# Designing a nanobody against a bacterial thioredoxin

The target is a thioredoxin from Campylobacterales, a member of a family of small disulfide-reducing proteins.

Target sequence: MQKINVVCATCLKINKIPKKDSYKKALCGECKNSLLEKNILDVNEYNLDHILMNSDIPVIIDFWAPWCGPCKSFSPIFEETSKSFVLKALFIKINTQEEQNIAQKYGIQSIPTLVIFKNAEEIKRVSGLIDPTKLSILVQDHL

Starting nanobody: DVQLQASGGGSVQAGGSLRLSCVASQNIFSSAIAGWYRQVPGSQRERVALIYRDSINYAGSVEGRFTISRDNAKNSIYLQMNNLKPEDSAVYYCRAFNGRNYWGQGTQVTVSS

Predicted structure:
């Protein structure tokens, strides 16, 4: 039985779980919260590389800023989509106004920008608003 | 700019061992996600082992057989490969990632049955 590492969206603890097509129950070994109940979090410079390094499932990143009107329109789309991919892909948000070093490090030149990492490698980058259907297809295609 | 040089590949029989080395031209492994990937022609590159600060992550197919290590004083990372199997045959690439990708040129590992 294959096991995979997933990062708890509540406490960031790494959890080794069986790889399955669906999960009925999964608890974080550290904080005891359900791994199924939250699939989106805000991250910073310290947490990002930890997440990328330790996630065996794709990491979907929304780069945004508070002054960015299109980013505000995208945020609820991103959050709602995250619920469909619990334990299939992890969704994170990075506020480029607060995390300017990350934005520079990853060459973020416009926002919103979506970046997908798999196995600690960037495998996709899309700039601009993405409607819910396109976002779901994009994530599904990179699982 | 940072240069990575991988070495230590070769041919061995199944059950054998090899040790791969990757030397960087300057100090990068202390602060980067570093590790090893492998690729068979015609297939996607796959993650083998990663190290970042105090964390290590192995692919399930190599866990228990391979060990990654880092020596910051020598600007090097290593991959000790034990109990090698024919399916481990590939070109092995070292990588450092600090927002930019730095890749070694690869070293061939061939495991015969």
């Amino acid at each position: 039985m294959q096991k995979i590492n997933v990062v708890c969206a509540t406490c960031l603890k790494i959890n080794k779980i069986p790889k399955k097509d669906s999960y009925k129950k999964a608890l974080c070994g550290e904080c005891k919260n359900s791994l199924l109940e939250k699939n989106i979090l805000d991250v910073n410079e310290y947490n990002l590389d930890h997440i990328l390094m330790n996630s065996d499932i794709p990491v979907i990143i929304d780069f945004w800023a508070p002054w960015c009107g299109p980013c505000k329109s995208f945020s609820p789309i991103f959050e709602e989509t995250s619920k469909s991919f619990v334990l299939k892909a992890l969704f994170i948000k990075i506020n480029t106004q607060e995390e300017q070093n990350i934005a520079q490090k990853y060459g973020i030149q416009s926002i919103p920008t979506l970046v997908i990492f798999k196995n600690a490698e960037e495998i996709k980058r899309v700039s601009g608003l993405i409607d819910p259907t396109k976002l779901s297809i994009l994530v599904q295609d990179h699982l | 700019d940072v240069q990575l040089q991988a070495s230590g590949g070769g041919s061995v029989q199944a059950g054998g061992s090899l040790r791969l080395s990757c030397v960087a031209s300057q100090n990068i492994f202390s602060s980067a996600i570093a590790g090893w990937y492998r690729q068979v022609p015609g297939s996607q590159r796959e993650r083998v082992a990663l190290i970042y600060r105090d964390s290590i992550n192995y692919a399930g197919s190599v866990e228990g057989r391979f060990t990654i290590s880092r020596d910051n004083a020598k600007n090097s990372i290593y991959l000790q490969m034990n109990n090698l199997k024919p399916e481990d045959s590939a070109v092995y690439y070292c990588r450092a990632f600090n927002g930019r990708n730095y890749w070694g040129q690869g070293t061939q590992v061939t495991v015969s049955s």

Every structure and outcome described here is a computed prediction, untested in the laboratory. Residues are numbered sequentially along each chain, not by an antibody scheme.

The site on the target combines helical residues (Asp49, His50, Met53, Asn54, Lys105, Tyr106), strand residues (Phe117, Glu121) and loop residues (Asp56, Asn119, Ala120). The nanobody meets it with both CDR loops and framework. Each round modifies the current lead, initially the starting design. Substitutions are always in the nanobody, and target residues are labelled as such.

## Round 1: Leu50→Val

Leu50, in CDR2, rests against target Met53. The valine variant ranks far lower, and no reliable complex emerges. Valine is shorter and branches closer to the backbone, so it may fit the methionine less well.

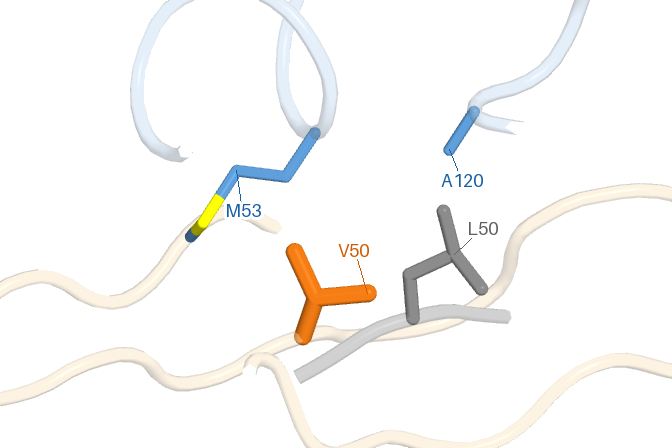
Leu50→Val near target Met53 and Ala120, with the old side chain gray, the new one orange and target residues blue. In every panel, a dashed line is a polar contact in that particular model; some don't hold up in repeat predictions, and the text doesn't count them.

## Round 2: Ile33→Ala + Ser55→Tyr + Phe97→Tyr + Gly99→Arg

Ile33 in CDR1 touches target Asp49 and Met53, and Ser55 in CDR2 touches the same methionine. In CDR3, Phe97 lies against target Tyr106 and Phe117, while Gly99 grazes target Lys105.

The combination ranks far lower, with its placement uncertain. Alanine gives up hydrophobic surface and arginine brings positive charge near a lysine, but no single substitution can be blamed.

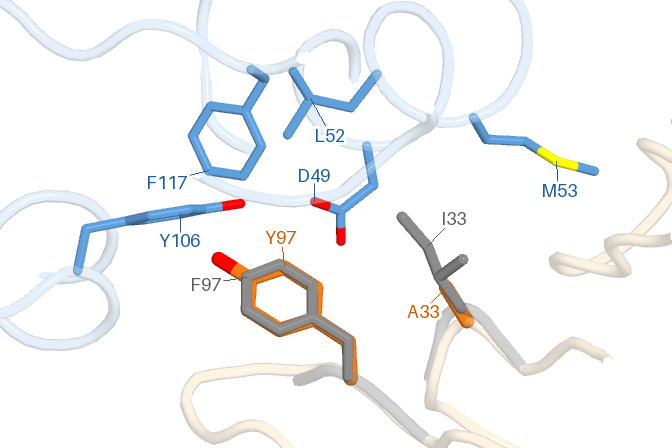
Phe97→Tyr and Ile33→Ala overlaid on the lead's pose, with target Asp49, Met53, Tyr106 and Phe117.

## Round 3: Asn57→Met

Asn57, in CDR2, hydrogen-bonds to the backbone of target Met53. Methionine here ranks far lower and yields no trustworthy docking. A long, nonpolar side chain plausibly suits this spot less than a compact amide does.

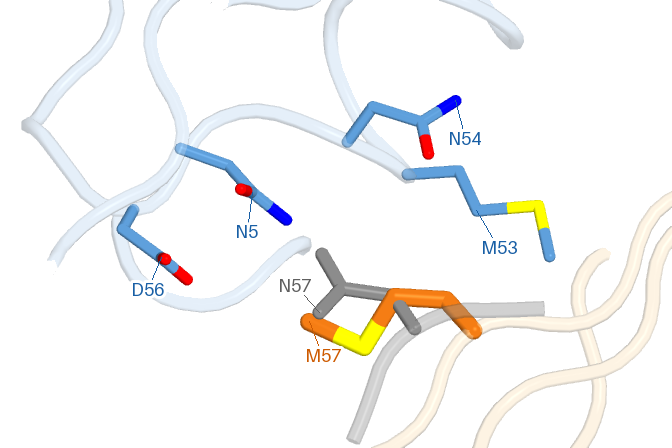
Asn57→Met beside target Met53, Asn54 and Asp56.

## Round 4: Ile33→Asp + Leu50→Tyr + Ile51→Val + Arg95→Leu

Ile33 and Leu50 both contact target Met53, which Ile51 only brushes, and Ile33 also meets target Asp49. Arg95, in CDR3, hydrogen-bonds to the backbone of target Ala120 and lies along target Glu121.

This variant ranks far lower and has no dependable pose. Possible causes include an aspartate facing another aspartate and the loss of arginine's hydrogen-bond donors.

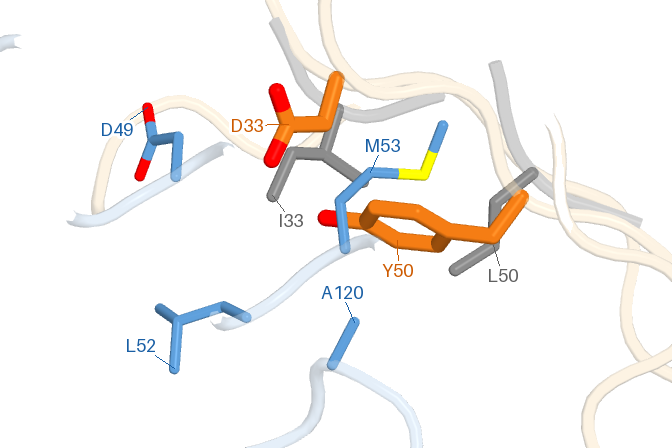
Leu50→Tyr and Ile33→Asp overlaid on the lead's pose, with target Asp49, Met53 and Ala120.

## Round 5: Gly99→Asp

Gly99 makes only glancing contact with target Lys105. Despite offering an opposite charge, aspartate ranks far lower, and the complex is left unresolved. The contacts do not explain this; perhaps CDR3 needs glycine's backbone freedom.

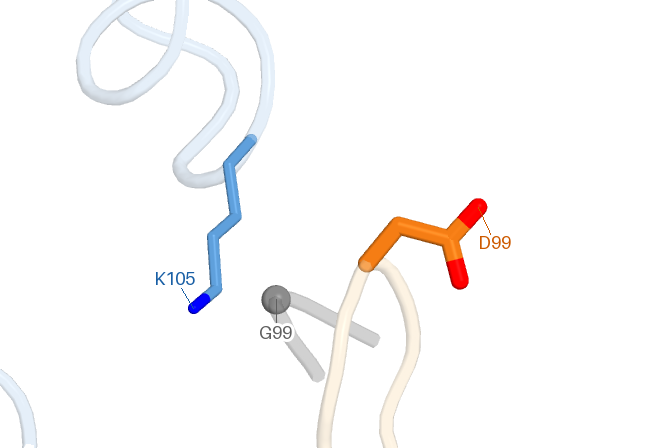
Gly99→Asp overlaid on the lead's pose, near target Lys105.

## Round 6: Arg95→Tyr

Arg95 engages target Glu121 and the backbone of target Ala120. The tyrosine variant ranks lower.

Tyrosine keeps both contacts, and nanobody Asn101 gains a hydrogen bond to the backbone of target Glu122. However, Arg47 leaves target Asn119, Asn57 loses its hydrogen bond, and Glu63 loses its salt bridge with target Lys16. The ring may shift the interface, and it also removes a positive charge beside a glutamate.

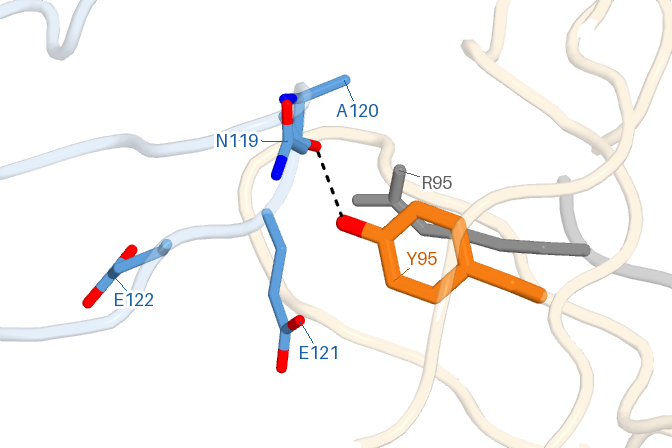
Arg95→Tyr with target Asn119, Ala120, Glu121 and Glu122.

## Round 7: Asn57→Glu

The lead's Asn57 still bonds to the backbone of target Met53. Glutamate ranks far lower, without a credible bound arrangement. Like methionine, it is longer than asparagine and cannot donate a side-chain hydrogen bond, and nearby target Asp56 may repel it.

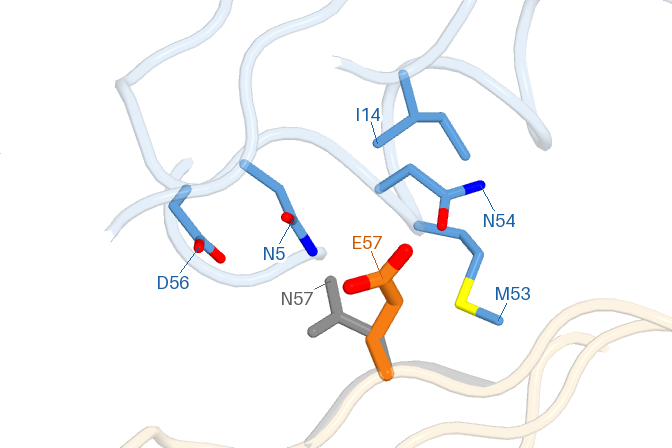
Asn57→Glu overlaid on the lead's pose, with target Met53, Asn54 and Asp56.

## Round 8: Leu50→Lys + Ile51→Thr + Ser55→Ala + Ile56→Val

All four CDR2 residues border target Met53: Leu50 and Ser55 directly, Ile51 and Ile56 marginally. Together the substitutions rank far lower, and the nanobody cannot be placed reliably. Burying lysine against methionine would be costly, though its effect is not isolated here.

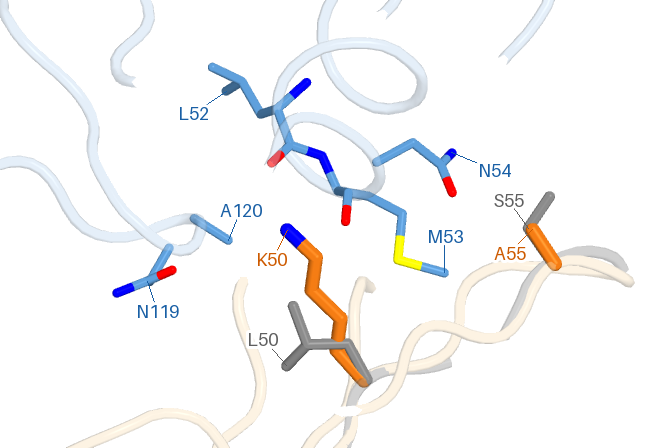
Leu50→Lys and Ser55→Ala overlaid on the lead's pose, with target Met53, Asn54 and Ala120.

## Round 9: Leu50→Tyr

Leu50, the neighbor of target Met53, now becomes tyrosine alone. The result ranks far lower, again with no convincing complex. Since smaller valine also fares badly, the position seems to demand a close match in size and shape.

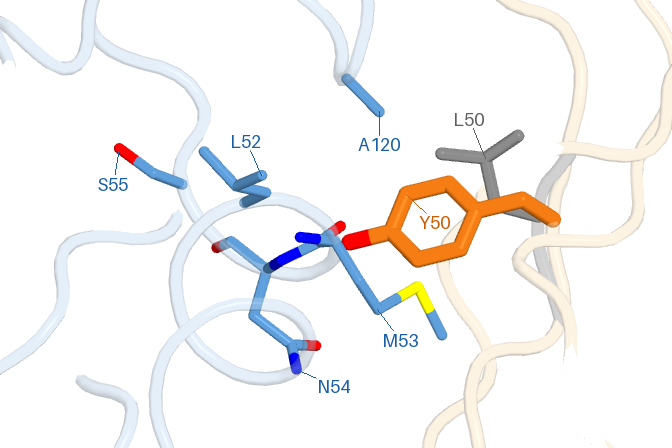
Leu50→Tyr overlaid on the lead's pose, with target Leu52, Met53 and Ala120.

## Round 10: Ile51→Trp + Arg53→Met + Asn57→Ser + Arg95→Met

Ile51 skims target Met53, and nanobody Arg53 has no stable partner. Asn57 and Arg95 bond to the target backbone at Met53 and Ala120, respectively.

The set ranks far lower, and its binding geometry is uncertain. It alters two hydrogen-bonding residues while adding a bulky tryptophan, and these effects cannot be separated.

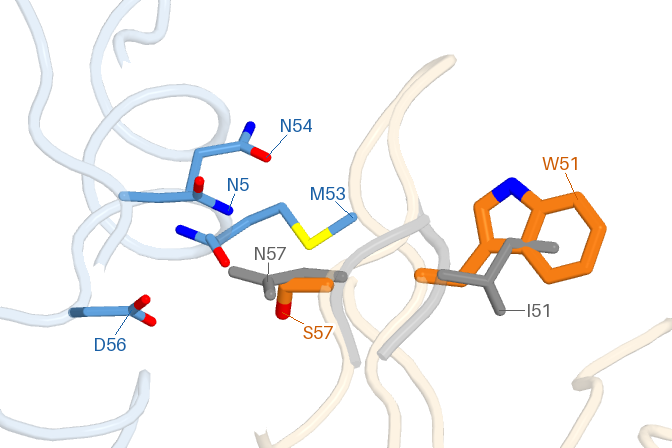
Asn57→Ser and Ile51→Trp overlaid on the lead's pose, with target Met53, Asn54 and Asp56.

## Round 11: Ser55→Glu

Ser55 touches only target Met53. With glutamate, the design ranks higher and becomes the current lead.

Glu55 retains that contact, lies against target His50, and hydrogen-bonds to target His50 and Asn54. Its length probably lets the carboxylate reach polar partners that serine cannot. Asn57 loses its backbone hydrogen bond, so that particular bond appears dispensable.

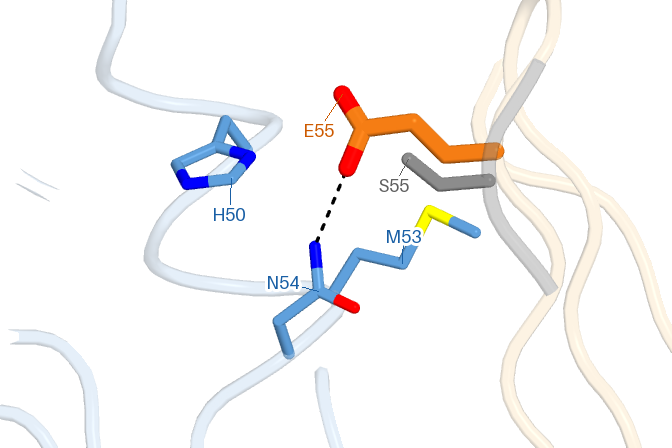
Ser55→Glu with target His50, Met53 and Asn54.

## Round 12: Ser30→Glu + Tyr52→Ser + Asn101→Ser

Ser30 in CDR1 and Asn101 in CDR3 make no lasting target contact. Tyr52, in CDR2, covers target Asp49 and Met53 and hydrogen-bonds to the aspartate. The trio ranks higher and is carried forward.

Ser52 touches only target Met53, while Glu30 and Ser101 remain unengaged. Asn57 gains a hydrogen bond to target Asn54, and Glu63 loses its salt bridge with target Lys16. Removing the ring may let CDR2 settle differently, but the contacts do not clearly account for the gain.

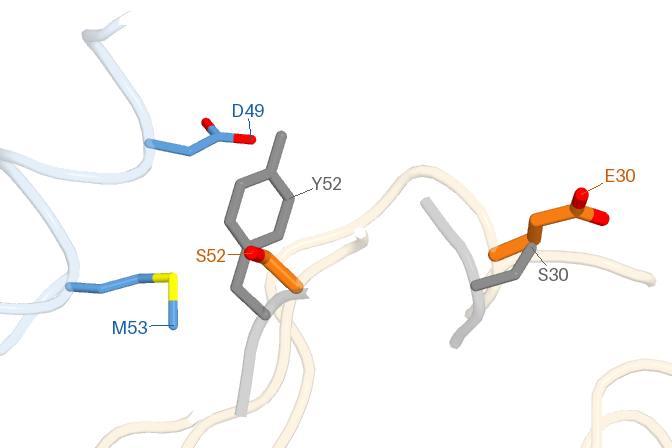
Tyr52→Ser and Ser30→Glu, with target Asp49 and Met53.

## Round 13: Ile33→Leu + Arg53→Gly + Phe97→Leu + Asn98→Asp

Ile33 contacts target Asp49 and Met53, whereas nanobody Arg53 is unengaged. Phe97 meets target Tyr106 and Phe117, and Asn98 lightly touches target Lys105. This design ranks higher, taking over as the current lead with all four substitutions.

Asp98 forms a salt bridge with target Lys105, and Ser52 now hydrogen-bonds to target Asp49. Leu33 keeps both partners, Leu97 keeps only target Phe117, Gly53 makes no steady contact, and Arg95 leaves target Glu121. The new polar pairings are plausible contributors, although the credit belongs to the group.

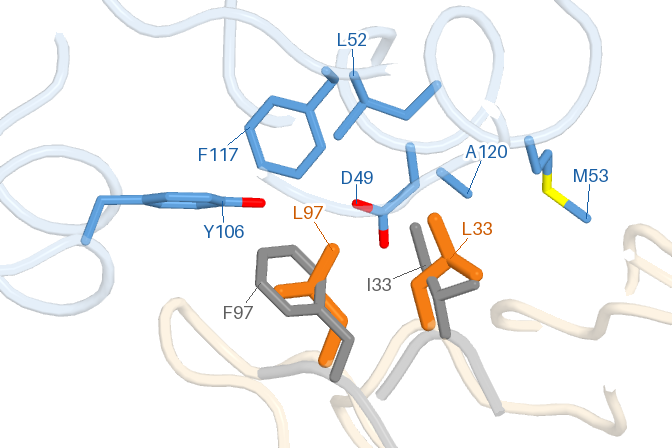
Ile33→Leu and Phe97→Leu with target Asp49, Met53, Tyr106 and Phe117.

## Round 14: Glu55→Arg

Glu55 hydrogen-bonds to target His50 and Asn54 and rests against target His50 and Met53. Reversing its charge ranks far lower.

Arg55 preserves the packing but trades both hydrogen bonds for one to the backbone of target Tyr46. Length alone therefore seems insufficient: the position apparently prefers an acidic hydrogen-bond acceptor.

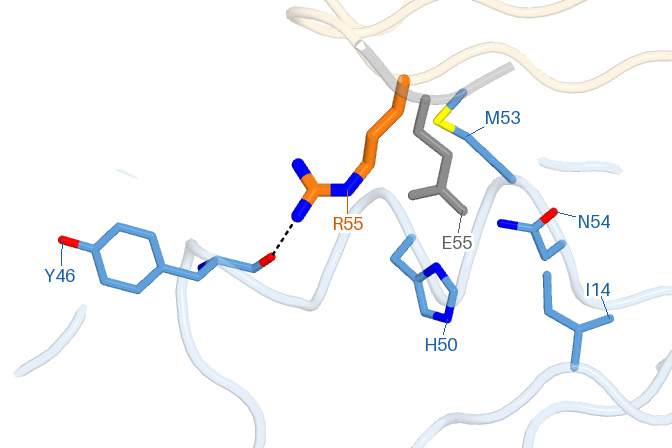
Glu55→Arg with target Tyr46, His50, Met53 and Asn54.

## Round 15: Leu50→Phe + Asn57→Ser + Asp98→Leu + Gly99→Arg

Leu50 and Asn57 flank target Met53, with Asn57 also bonded to target Asn54. Asp98 pairs with target Lys105, and Gly99 grazes target Lys105 and Tyr106. The variant ranks far lower.

Phe50 extends to target Asn119 and Ala120, Ser57 adds a bond to the backbone of target Met53, and Arg99 reaches target Gln104. But the salt bridge disappears, Leu33 leaves target Met53, and Leu97 shifts from target Phe117 to Tyr106. The added contacts probably fail to offset these losses.

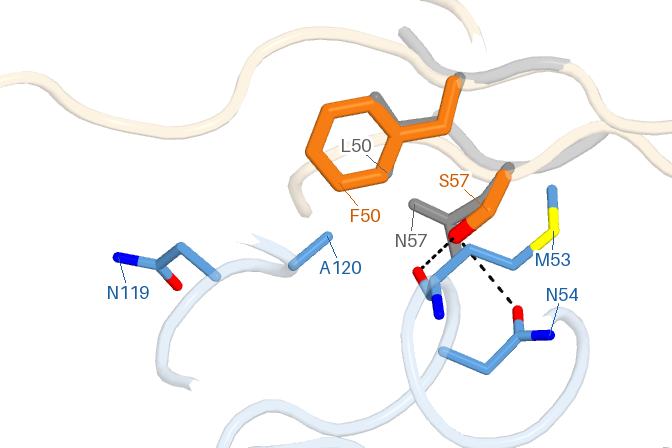
Asn57→Ser and Leu50→Phe with target Met53, Asn54, Asn119 and Ala120.

## The final design and what the target prefers

The best design is that of round 13, which ranks far higher than the start and has a confidently predicted interface. It carries Ser30→Glu + Ile33→Leu + Tyr52→Ser + Arg53→Gly + Ser55→Glu + Phe97→Leu + Asn98→Asp + Asn101→Ser.

Final nanobody: DVQLQASGGGSVQAGGSLRLSCVASQNIFESALAGWYRQVPGSQRERVALISGDEINYAGSVEGRFTISRDNAKNSIYLQMNNLKPEDSAVYYCRALDGRSYWGQGTQVTVSS

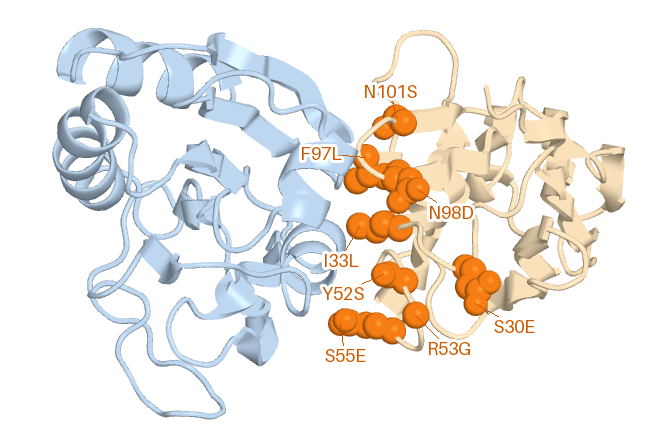
The final complex, with the target pale blue, the nanobody pale orange and substituted side chains as orange spheres.

The predictions favor medium-sized aliphatic side chains on the target's hydrophobic spots: Leu33 and Leu50 against target Met53, and Leu97 against target Phe117. Around these belong matched polar groups: Glu55 for target His50 and Asn54, Asn57 for target Asn54, Ser52 for target Asp49, and Asp98 for target Lys105. Of the adopted substitutions, only Glu55 is supported by single changes.

The modelled interface also retains framework salt bridges, from Arg45 to target Glu121 and from Arg47 to target Asp56. Trp103 lies against target Glu121, while Tyr37 and Arg95 bond to the backbone of target Asn119 and Ala120, respectively.

In the nanobody, the predictions argue against resizing Leu50, lengthening Asn57, placing a positive charge at 55, exchanging Arg95 for tyrosine, or putting a charged side chain in place of Gly99.